# Designing an antibody Fv against an ArsC family reductase

Target, an ArsC family reductase from Gammaproteobacteria: MILYGIKNCDTVKKARKWLEQNEHAFEFHDFRQDGLTEQQVENWAKLIGWETLFNKRSTSYRALADDVKASLNEASAIKLMTEQPTLIKRPVLERDNQIINGFKADSYQAWLNQ

Starting heavy and light variable domains: VH: QVQLVQSGAEVKKPGSSVKVSCKASGGRSKLILASWVRQAPGQGLEWMGWIFSIVGVANYAQKFQGRVIITADESSNTAYMELNSLKSEDTAVYYCAKQSLLFDPDNEDSGVLALDIWGQGTMVTVSS VL: DIVLTQTPLSLPVSLGDQASISCRSSQSLVDSDGDTPFHWYLQKPGQSPKLLIYKVSKRFSGVPDRFSGSGSGTDFTLKISRVEAEDLGVYFCSQLFPDEPTTFGAGTKLELK

A model of the two together, with the target as the first chain:
């Protein structure tokens, strides 16, 4: 499994701690240190939909001008998330070419027991 | 390590137009949001507008509305500023600047926009 | 537009002095999330502006800790604890408040006596 995010993000820290405490093996991928490609974001958007991937509740989103927000669609959102990964609803947990994003303990437990 | 490299200095006559380019290079980052700012000799900084390059949405300062056109070519990672109907008071250094979200390292939820990386500037001289 | 008023416009110093530059906004720069998109730039002679302090008090990458920013709402201050020769130039305050035109202060020239 690979856990993607930004090291100092609270939800990412919670997810790492939960995975370690429940003895799940994973590799951590930091968007800033290890990189992020447009193709990877596109693949995630195809799996769960760009609106599920995109964090419209973040202060990063609210800081954008209204004209930028109004211009968003799948293509523009994928490019914007690639350049500004703080707009991705983090963390992204990937296993066997499937993903879940955001962290809730119950959701992780259910998804990992599949 | 992103750098913004602008086109060279230009000398123009009143009533003509100028188009300045700004290319981002030296990194993996694309120039998604960019602003143009000018500085007349001995004067302060004056914001002209920004562009969201992915879809070509631009916003202009009211002073320049109708005279300035800001565009981008996403494939070349280049933004452009065209200023029409030049006057002597348009003599200035024209800067492009990358508009980025910046965060408190300890609070990744607290982001603000800033102009964090600037081009070297392009001197435009308008004289009769 | 949001007006930023810098004082002083010229600040003569000796090397090793403490320097203080003020910027006042015509309206509060606290946004609906409690963030303050207020920044300081340094422009050295013959160079483009460089980001120095962002979000009132946060030092940009590579900025020495002798630079500090403070303030809230409408009143902001940049301090240099011990002026060095490389600190000489023009300091600008700036705001990028959402959906407002970007504006700058008129600048403060930090120069040797």
């Amino acid at each position: 499994m690979i856990l993607y995010g930004i090291k100092n993000c609270d939800t990412v820290k919670k997810a790492r701690k939960w995975l370690e405490q429940n003895e799940h093996a994973f590799e951590f991928h930091d968007f800033r240190q290890d990189g992020l490609t447009e193709q990877q974001v596109e693949n995630w958007a195809k799996l769960i939909g760009w609106e599920t991937l995109f964090n419209k509740r973040s202060t990063s989103y609210r800081a954008l001008a209204d004209d930028v927000k109004a211009s968003l669609n799948e293509a523009s959102a994928i490019k914007l998330m690639t350049e500004q990964p703080t707009l991705i609803k983090r963390p992204v947990l990937e296993r066997d070419n499937q993903i879940i994003n955001g962290f809730k303990a119950d959701s992780y437990q259910a998804w990992l027991n599949q | 390590q992103v750098q913004l490299v602008q086109s060279g200095a230009e000398v123009k006559k009143p009533g003509s137009s100028v188009k300045v380019s700004c290319k981002a290079s030296g990194g993996r980052s694309k120039l998604i949001l960019a602003s143009w700012v000018r500085q007349a000799p001995g004067q302060g900084l004056e914001w002209m507008g920004w562009i969201f390059s992915i879809v070509g949405v631009a916003n202009y300062a009211q002073k320049f509305q109708g005279r300035v056109i800001i565009t981008a070519d996403e494939s070349s990672n280049t933004a452009y500023m065209e200023l029409n109907s030049l006057k002597s008071e348009d003599t200035a250094v024209y800067y492009c600047a990358k508009q980025s979200l910046l965060f408190d390292p300890d609070n990744e939820d607290s982001g603000v926009l800033a102009l964090d990386i600037w081009g070297q500037g392009t001197m435009v001289t308008v004289s009769s | 537009d949001i007006v930023l008023t810098q004082t002083p416009l010229s600040l003569p110093v000796s090397l090793g002095d403490q320097a203080s530059i003020s910027c006042r906004s015509s309206q509060s720069l606290v946004d609906s999330d409690g963030d303050t998109p207020f920044h300081w730039y340094l422009q050295k002679p013959g160079q483009s502006p460089k980001l120095l302090i962002y979000k009132v008090s946060k030092r940009f990458s590579g900025v020495p800790d002798r630079f500090s920013g403070s303030g809230s709402g409408t009143d902001f201050t940049l301090k240099i604890s011990r002026v060095e020769a490389e600190d000489l130039g023009v300091y600008f305050c700036s705001q990028l408040f959402p959906d407002e035109p970007t504006t700058f202060g008129a600048g403060t020239k930090l120069e040797l006596k």

The site is largely helical. The antibody's CDR-H2 rests on target A65, V68 and L80, CDR-H3 lies along target T59, S60 and A63, and the light chain meets target R62 and D66. Numbering is sequential along each chain, rather than following an antibody scheme.

All structures and binding effects here are computed, and none has been measured. Each variant is made from, and compared with, the best design so far.

## Heavy-chain K30N, F52S and D109H

What happens when heavy-chain K30, F52 and D109 become asparagine, serine and histidine?

Prediction: Predicted binding is greatly reduced. In the starting design, K30 and D109 make backbone hydrogen bonds with target E83 and T59 respectively, while F52 lies against target V68 and L80. The variant cannot be placed reliably. Losing the aromatic ring is a plausible cause, but the changes are not tested separately.

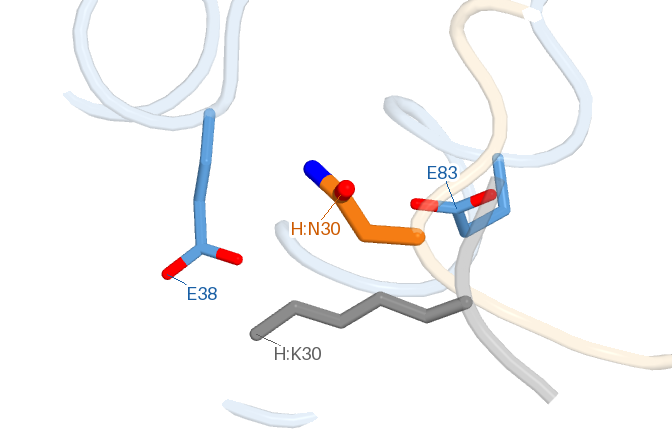
Heavy-chain K30N near target E38 and E83, with the old side chain gray, the new one orange and target residues blue. These views use one predicted model apiece and draw its polar contacts as dashes; the text follows the consensus of the predictions, so the two can differ.

## Heavy-chain K30R, W50K and F52V

How does the antibody fare with heavy-chain K30R, W50K and F52V?

Prediction: It ranks far lower, with no dependable binding geometry. Arginine preserves the charge at position 30, but W50, which covers target A65 and V68, becomes charged, and F52 shrinks. Removing both rings probably leaves this nonpolar patch poorly covered.

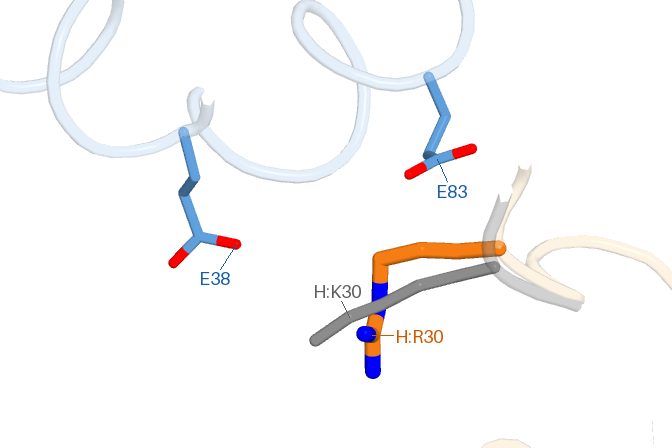
Heavy-chain K30R, laid onto the earlier design's pose, near target E38 and E83.

## Heavy-chain F52N and S100A, light-chain D99G

What follows from combining heavy-chain F52N and S100A with light-chain D99G?

Prediction: Predicted affinity is much lower, and the complex is too uncertain to show new contacts. Heavy-chain S100 only grazes target Q84. The likelier losses are the F52 ring and the light-chain D99 side chain, which hydrogen-bonds to the backbone of target D66.

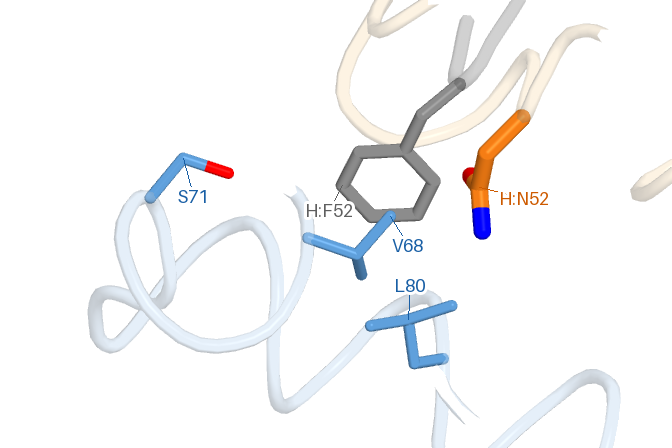
Heavy-chain F52N near target V68, S71 and L80.

## Heavy-chain L101V, light-chain D99A

What is the effect of two smaller side chains, heavy-chain L101V and light-chain D99A?

Prediction: Predicted binding is sharply reduced, again without a trustworthy pose, so the starting design remains the best so far. Valine may fall short of target S60 and Q84, which leucine touches. Alanine removes a negative charge near target D66, but cannot make a side-chain hydrogen bond. Either change could be responsible.

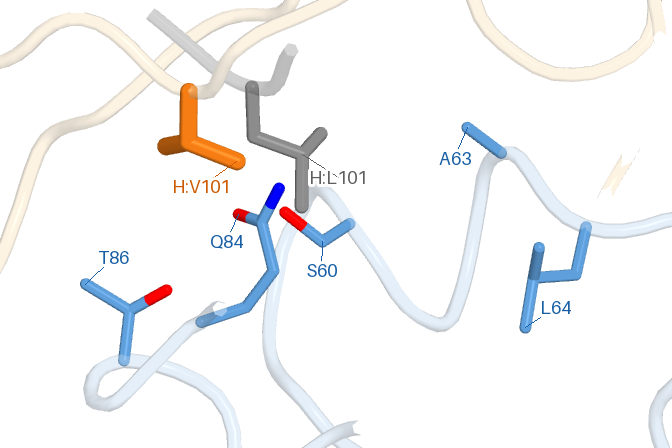
Heavy-chain L101V near target S60, A63, L64, Q84 and T86.

## Heavy-chain V57I, light-chain D99N

Where does heavy-chain V57I with light-chain D99N rank?

Prediction: It ranks higher, and both changes are carried forward. N99 keeps the hydrogen bond to the target D66 backbone and adds one to its side chain. Unlike glycine or alanine, an amide can relieve the charge repulsion while still bonding, which may explain the gain. Heavy-chain position 57 also shifts its contact from target D67 to S71, so the credit cannot be assigned. Elsewhere, heavy-chain D109 reaches target C9, while K30 loses its packing on target E83.

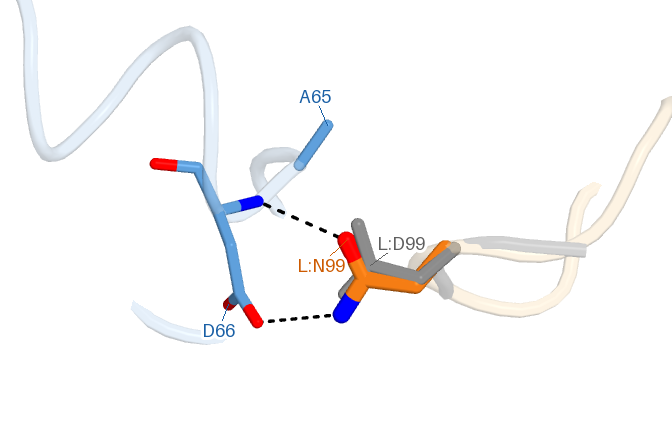
Light-chain D99N beside target A65 and D66.

## Heavy-chain P105E, light-chain D31N and L96V

What do heavy-chain P105E and light-chain D31N and L96V do together?

Prediction: Predicted binding is improved, and all three are kept. In CDR-H3, P105 only brushes target N8, whereas E105 makes a backbone hydrogen bond with it. Replacing proline frees a backbone NH and may let the loop settle differently. Neither light-chain position has a lasting target contact before or after, though indirect effects are possible. Heavy-chain K30 regains its packing on target E83, while contacts with target S71, K79 and Q84 loosen.

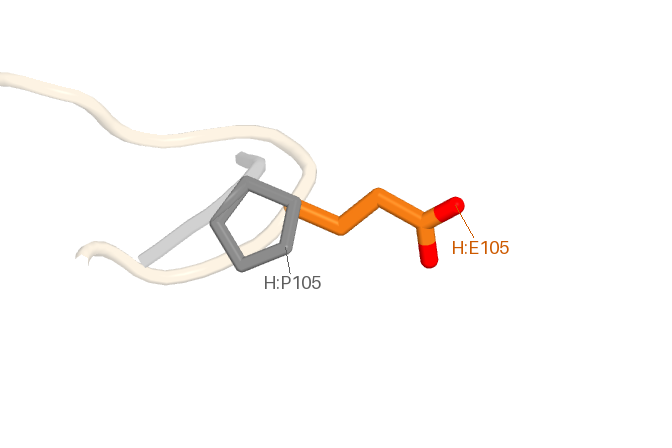
Heavy-chain P105E, with no target residue close enough to be drawn.

## Heavy-chain L33Q

Does heavy-chain L33Q, in CDR-H1, affect binding?

Prediction: Predicted affinity is higher, and this becomes the best design so far. Neither leucine nor glutamine steadily touches the target, so direct contacts do not explain the result. Heavy-chain V55 now meets target V68, which may reflect a small adjustment of the neighboring loop.

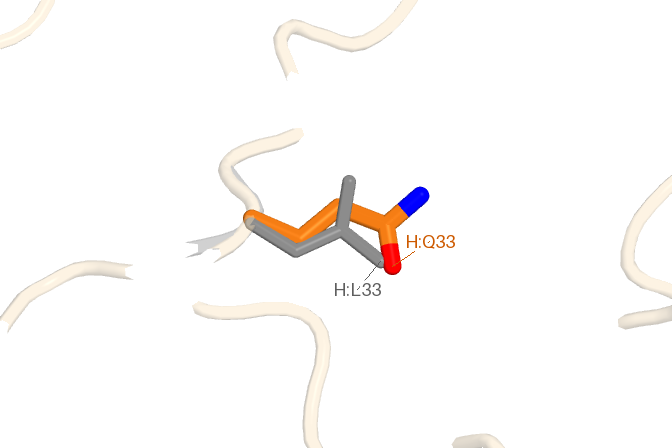
Heavy-chain L33Q, with no target residue near enough to appear.

## Heavy-chain S29L

What does the larger, nonpolar side chain of heavy-chain S29L do?

Prediction: Predicted binding is essentially unchanged, and S29 stays. Serine skims target E83, while leucine finds no stable partner. Heavy-chain K30 loses its backbone hydrogen bond to target E83 at no evident cost.

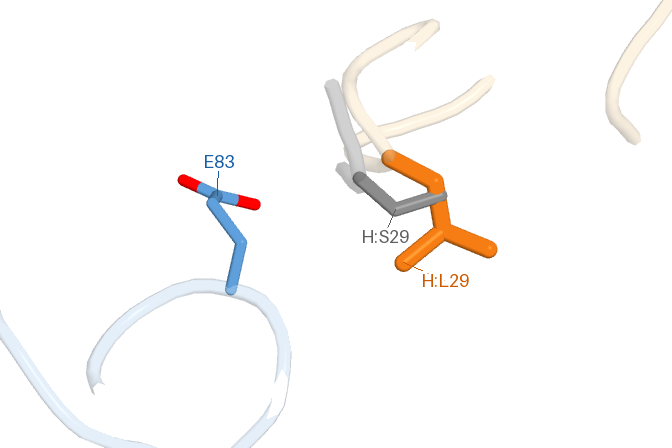
Heavy-chain S29L near target E83.

## Heavy-chain I54V and L113I

How do the conservative changes heavy-chain I54V and L113I fare?

Prediction: The variant ranks lower and is set aside. V54 still touches target S76, K79 and L80, and I113 still touches target A63. Heavy-chain E108 gains packing on target N8, but G111 loses its backbone hydrogen bond to target T59. A smaller side chain at 54 may pack less fully, or the new branching at 113 may disturb CDR-H3.

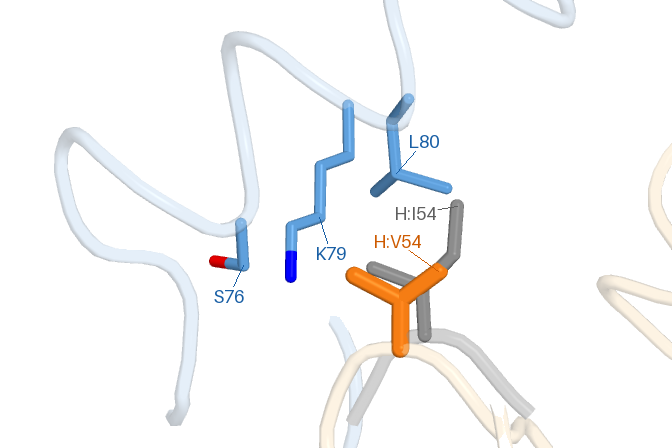
Heavy-chain I54V against target S76, K79 and L80.

## Heavy-chain E108Q

What happens when heavy-chain E108Q removes a charge from CDR-H3?

Prediction: Predicted affinity is about the same, so E108 is retained. Its salt bridge with target R32 becomes a hydrogen bond, while packing on target I6 and the backbone bond with N8 persist. Added packing on target N8 and a salt bridge between heavy-chain D109 and target R90 may compensate.

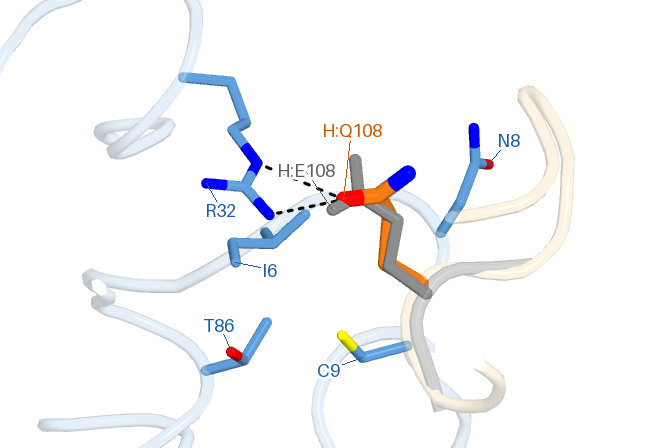
Heavy-chain E108Q among target I6, N8, C9, R32 and T86.

## Heavy-chain L101I and N107Q, light-chain P98F

What results from heavy-chain L101I and N107Q plus light-chain P98F?

Prediction: Predicted binding is reduced, and none is kept. Heavy-chain I101 preserves contact with target S60 and A63, and Q107 bonds to target D10 where asparagine only grazed N8. Light-chain F98 extends proline's contact with target A63 to L64, but N99 stops packing on target D66. Replacing a rigid proline with a bulky ring may unsettle CDR-L3, outweighing the added contacts, though that change is not isolated.

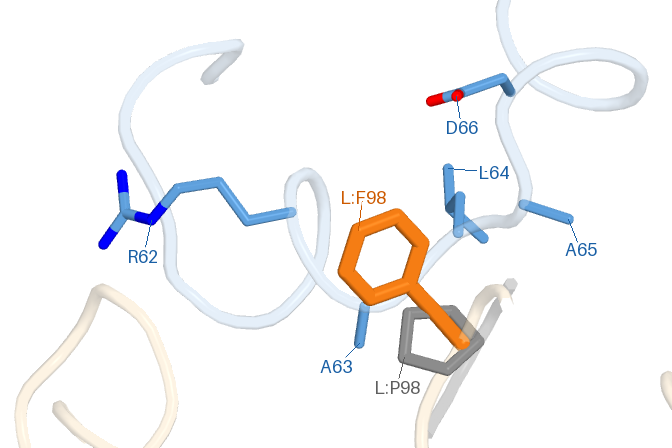
Light-chain P98F beside target R62, A63, L64, A65 and D66.

## Heavy-chain I32L

Does moving a side-chain branch with heavy-chain I32L matter?

Prediction: The variant ranks about level, and I32 stays. Isoleucine rests on target E83, whereas leucine rests on target L80 and Q84. The two contacts appear to be of similar value.

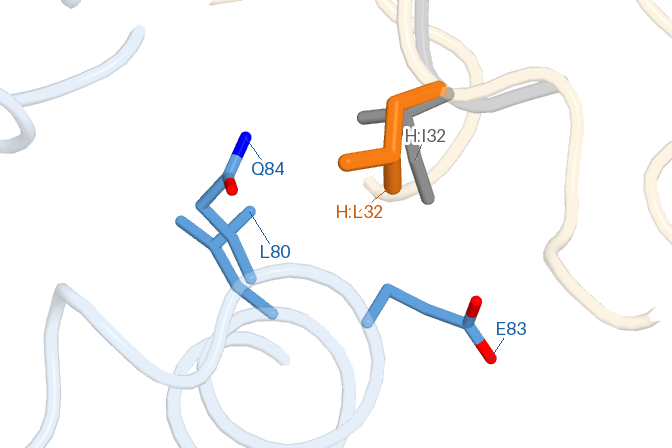
Heavy-chain I32L near target L80, E83 and Q84.

## Heavy-chain D106F

What comes of swapping an acid for a ring with heavy-chain D106F?

Prediction: Predicted binding is effectively unchanged, and the change is not adopted. Both side chains make only glancing contact with target N8 and K13, so the position probably lies too far out for its chemistry to matter much.

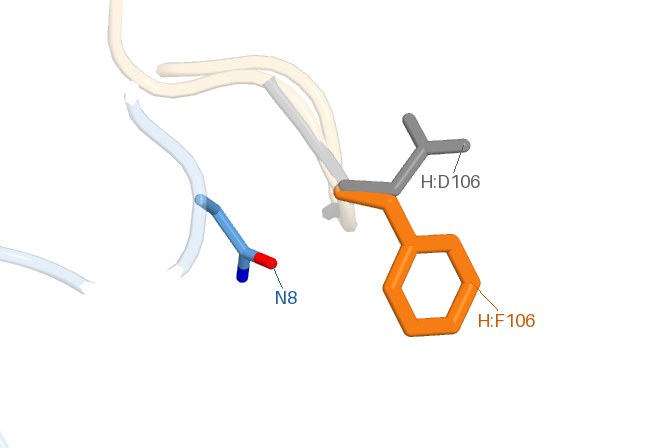
Heavy-chain D106F near target N8.

## Heavy-chain F52L and L113N

How does heavy-chain F52L combine with heavy-chain L113N?

Prediction: Predicted affinity is lower, and both are dropped. F52 spans target L64, V68 and L80, but leucine reaches only V68. N113 trades packing on target A63 for a hydrogen bond to its backbone. Heavy-chain N59 gains a bond to target D67, while K30 loses its bond to target E83 and I54 loses target S76. The added polar contacts apparently do not repay the lost packing.

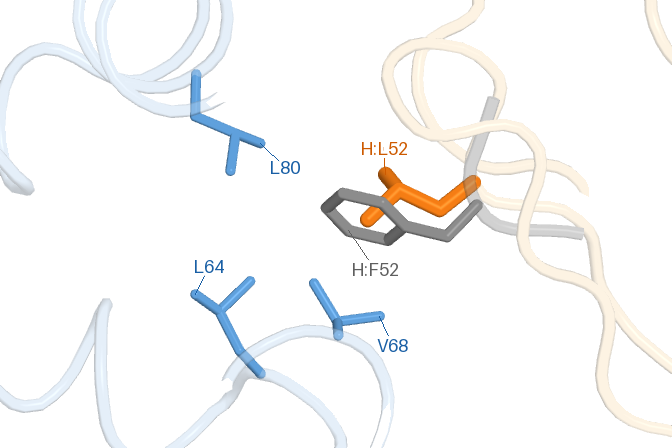
Heavy-chain F52L near target L64, V68 and L80.

## The final design

The best design carries heavy-chain L33Q, V57I and P105E with light-chain D31N, L96V and D99N. It ranks far higher than the start, and its predicted interface is confident.

Final sequences: VH: QVQLVQSGAEVKKPGSSVKVSCKASGGRSKLIQASWVRQAPGQGLEWMGWIFSIVGIANYAQKFQGRVIITADESSNTAYMELNSLKSEDTAVYYCAKQSLLFDEDNEDSGVLALDIWGQGTMVTVSS VL: DIVLTQTPLSLPVSLGDQASISCRSSQSLVNSDGDTPFHWYLQKPGQSPKLLIYKVSKRFSGVPDRFSGSGSGTDFTLKISRVEAEDLGVYFCSQVFPNEPTTFGAGTKLELK

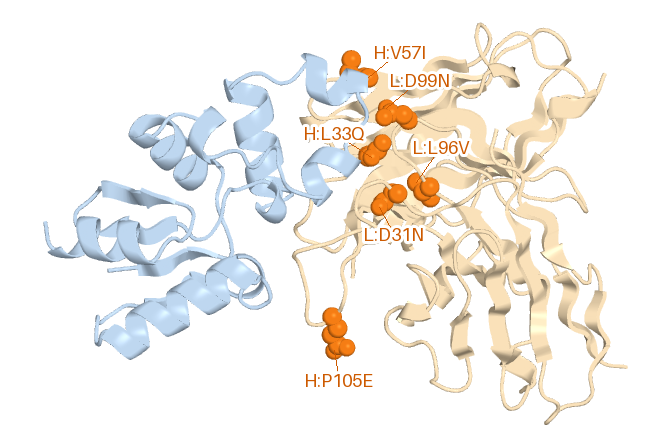
The final complex, with the target pale blue, the antibody pale orange and side chains that differ from the start as orange spheres.

## What this target wants

The predictions favor large nonpolar side chains over target L64, A65, V68 and L80: heavy-chain W50 and F52, flanked by I54, V55 and I57. Every variant that replaces F52 ranks lower, although each carries other changes too.

In CDR-H3, they favor leucines at heavy-chain 101 and 113 against target A63, and a loop that makes backbone hydrogen bonds with target N8 and T59, without proline at heavy-chain 105. Glutamine is preferred to leucine at heavy-chain 33, despite making no steady contact.

Opposite target D66, the favored design has a neutral hydrogen-bond donor, light-chain N99. Salt bridges join light-chain D33 to target R62 and heavy-chain E74 to target K79, though neither is tested. Heavy-chain 108 accepts an acid or an amide, and positions 29, 32 and 106 tolerate the changes tried.

The predictions argue against shrinking the nonpolar core, stripping the polar side chain from light-chain 99, or assuming that extra contacts mean a better design.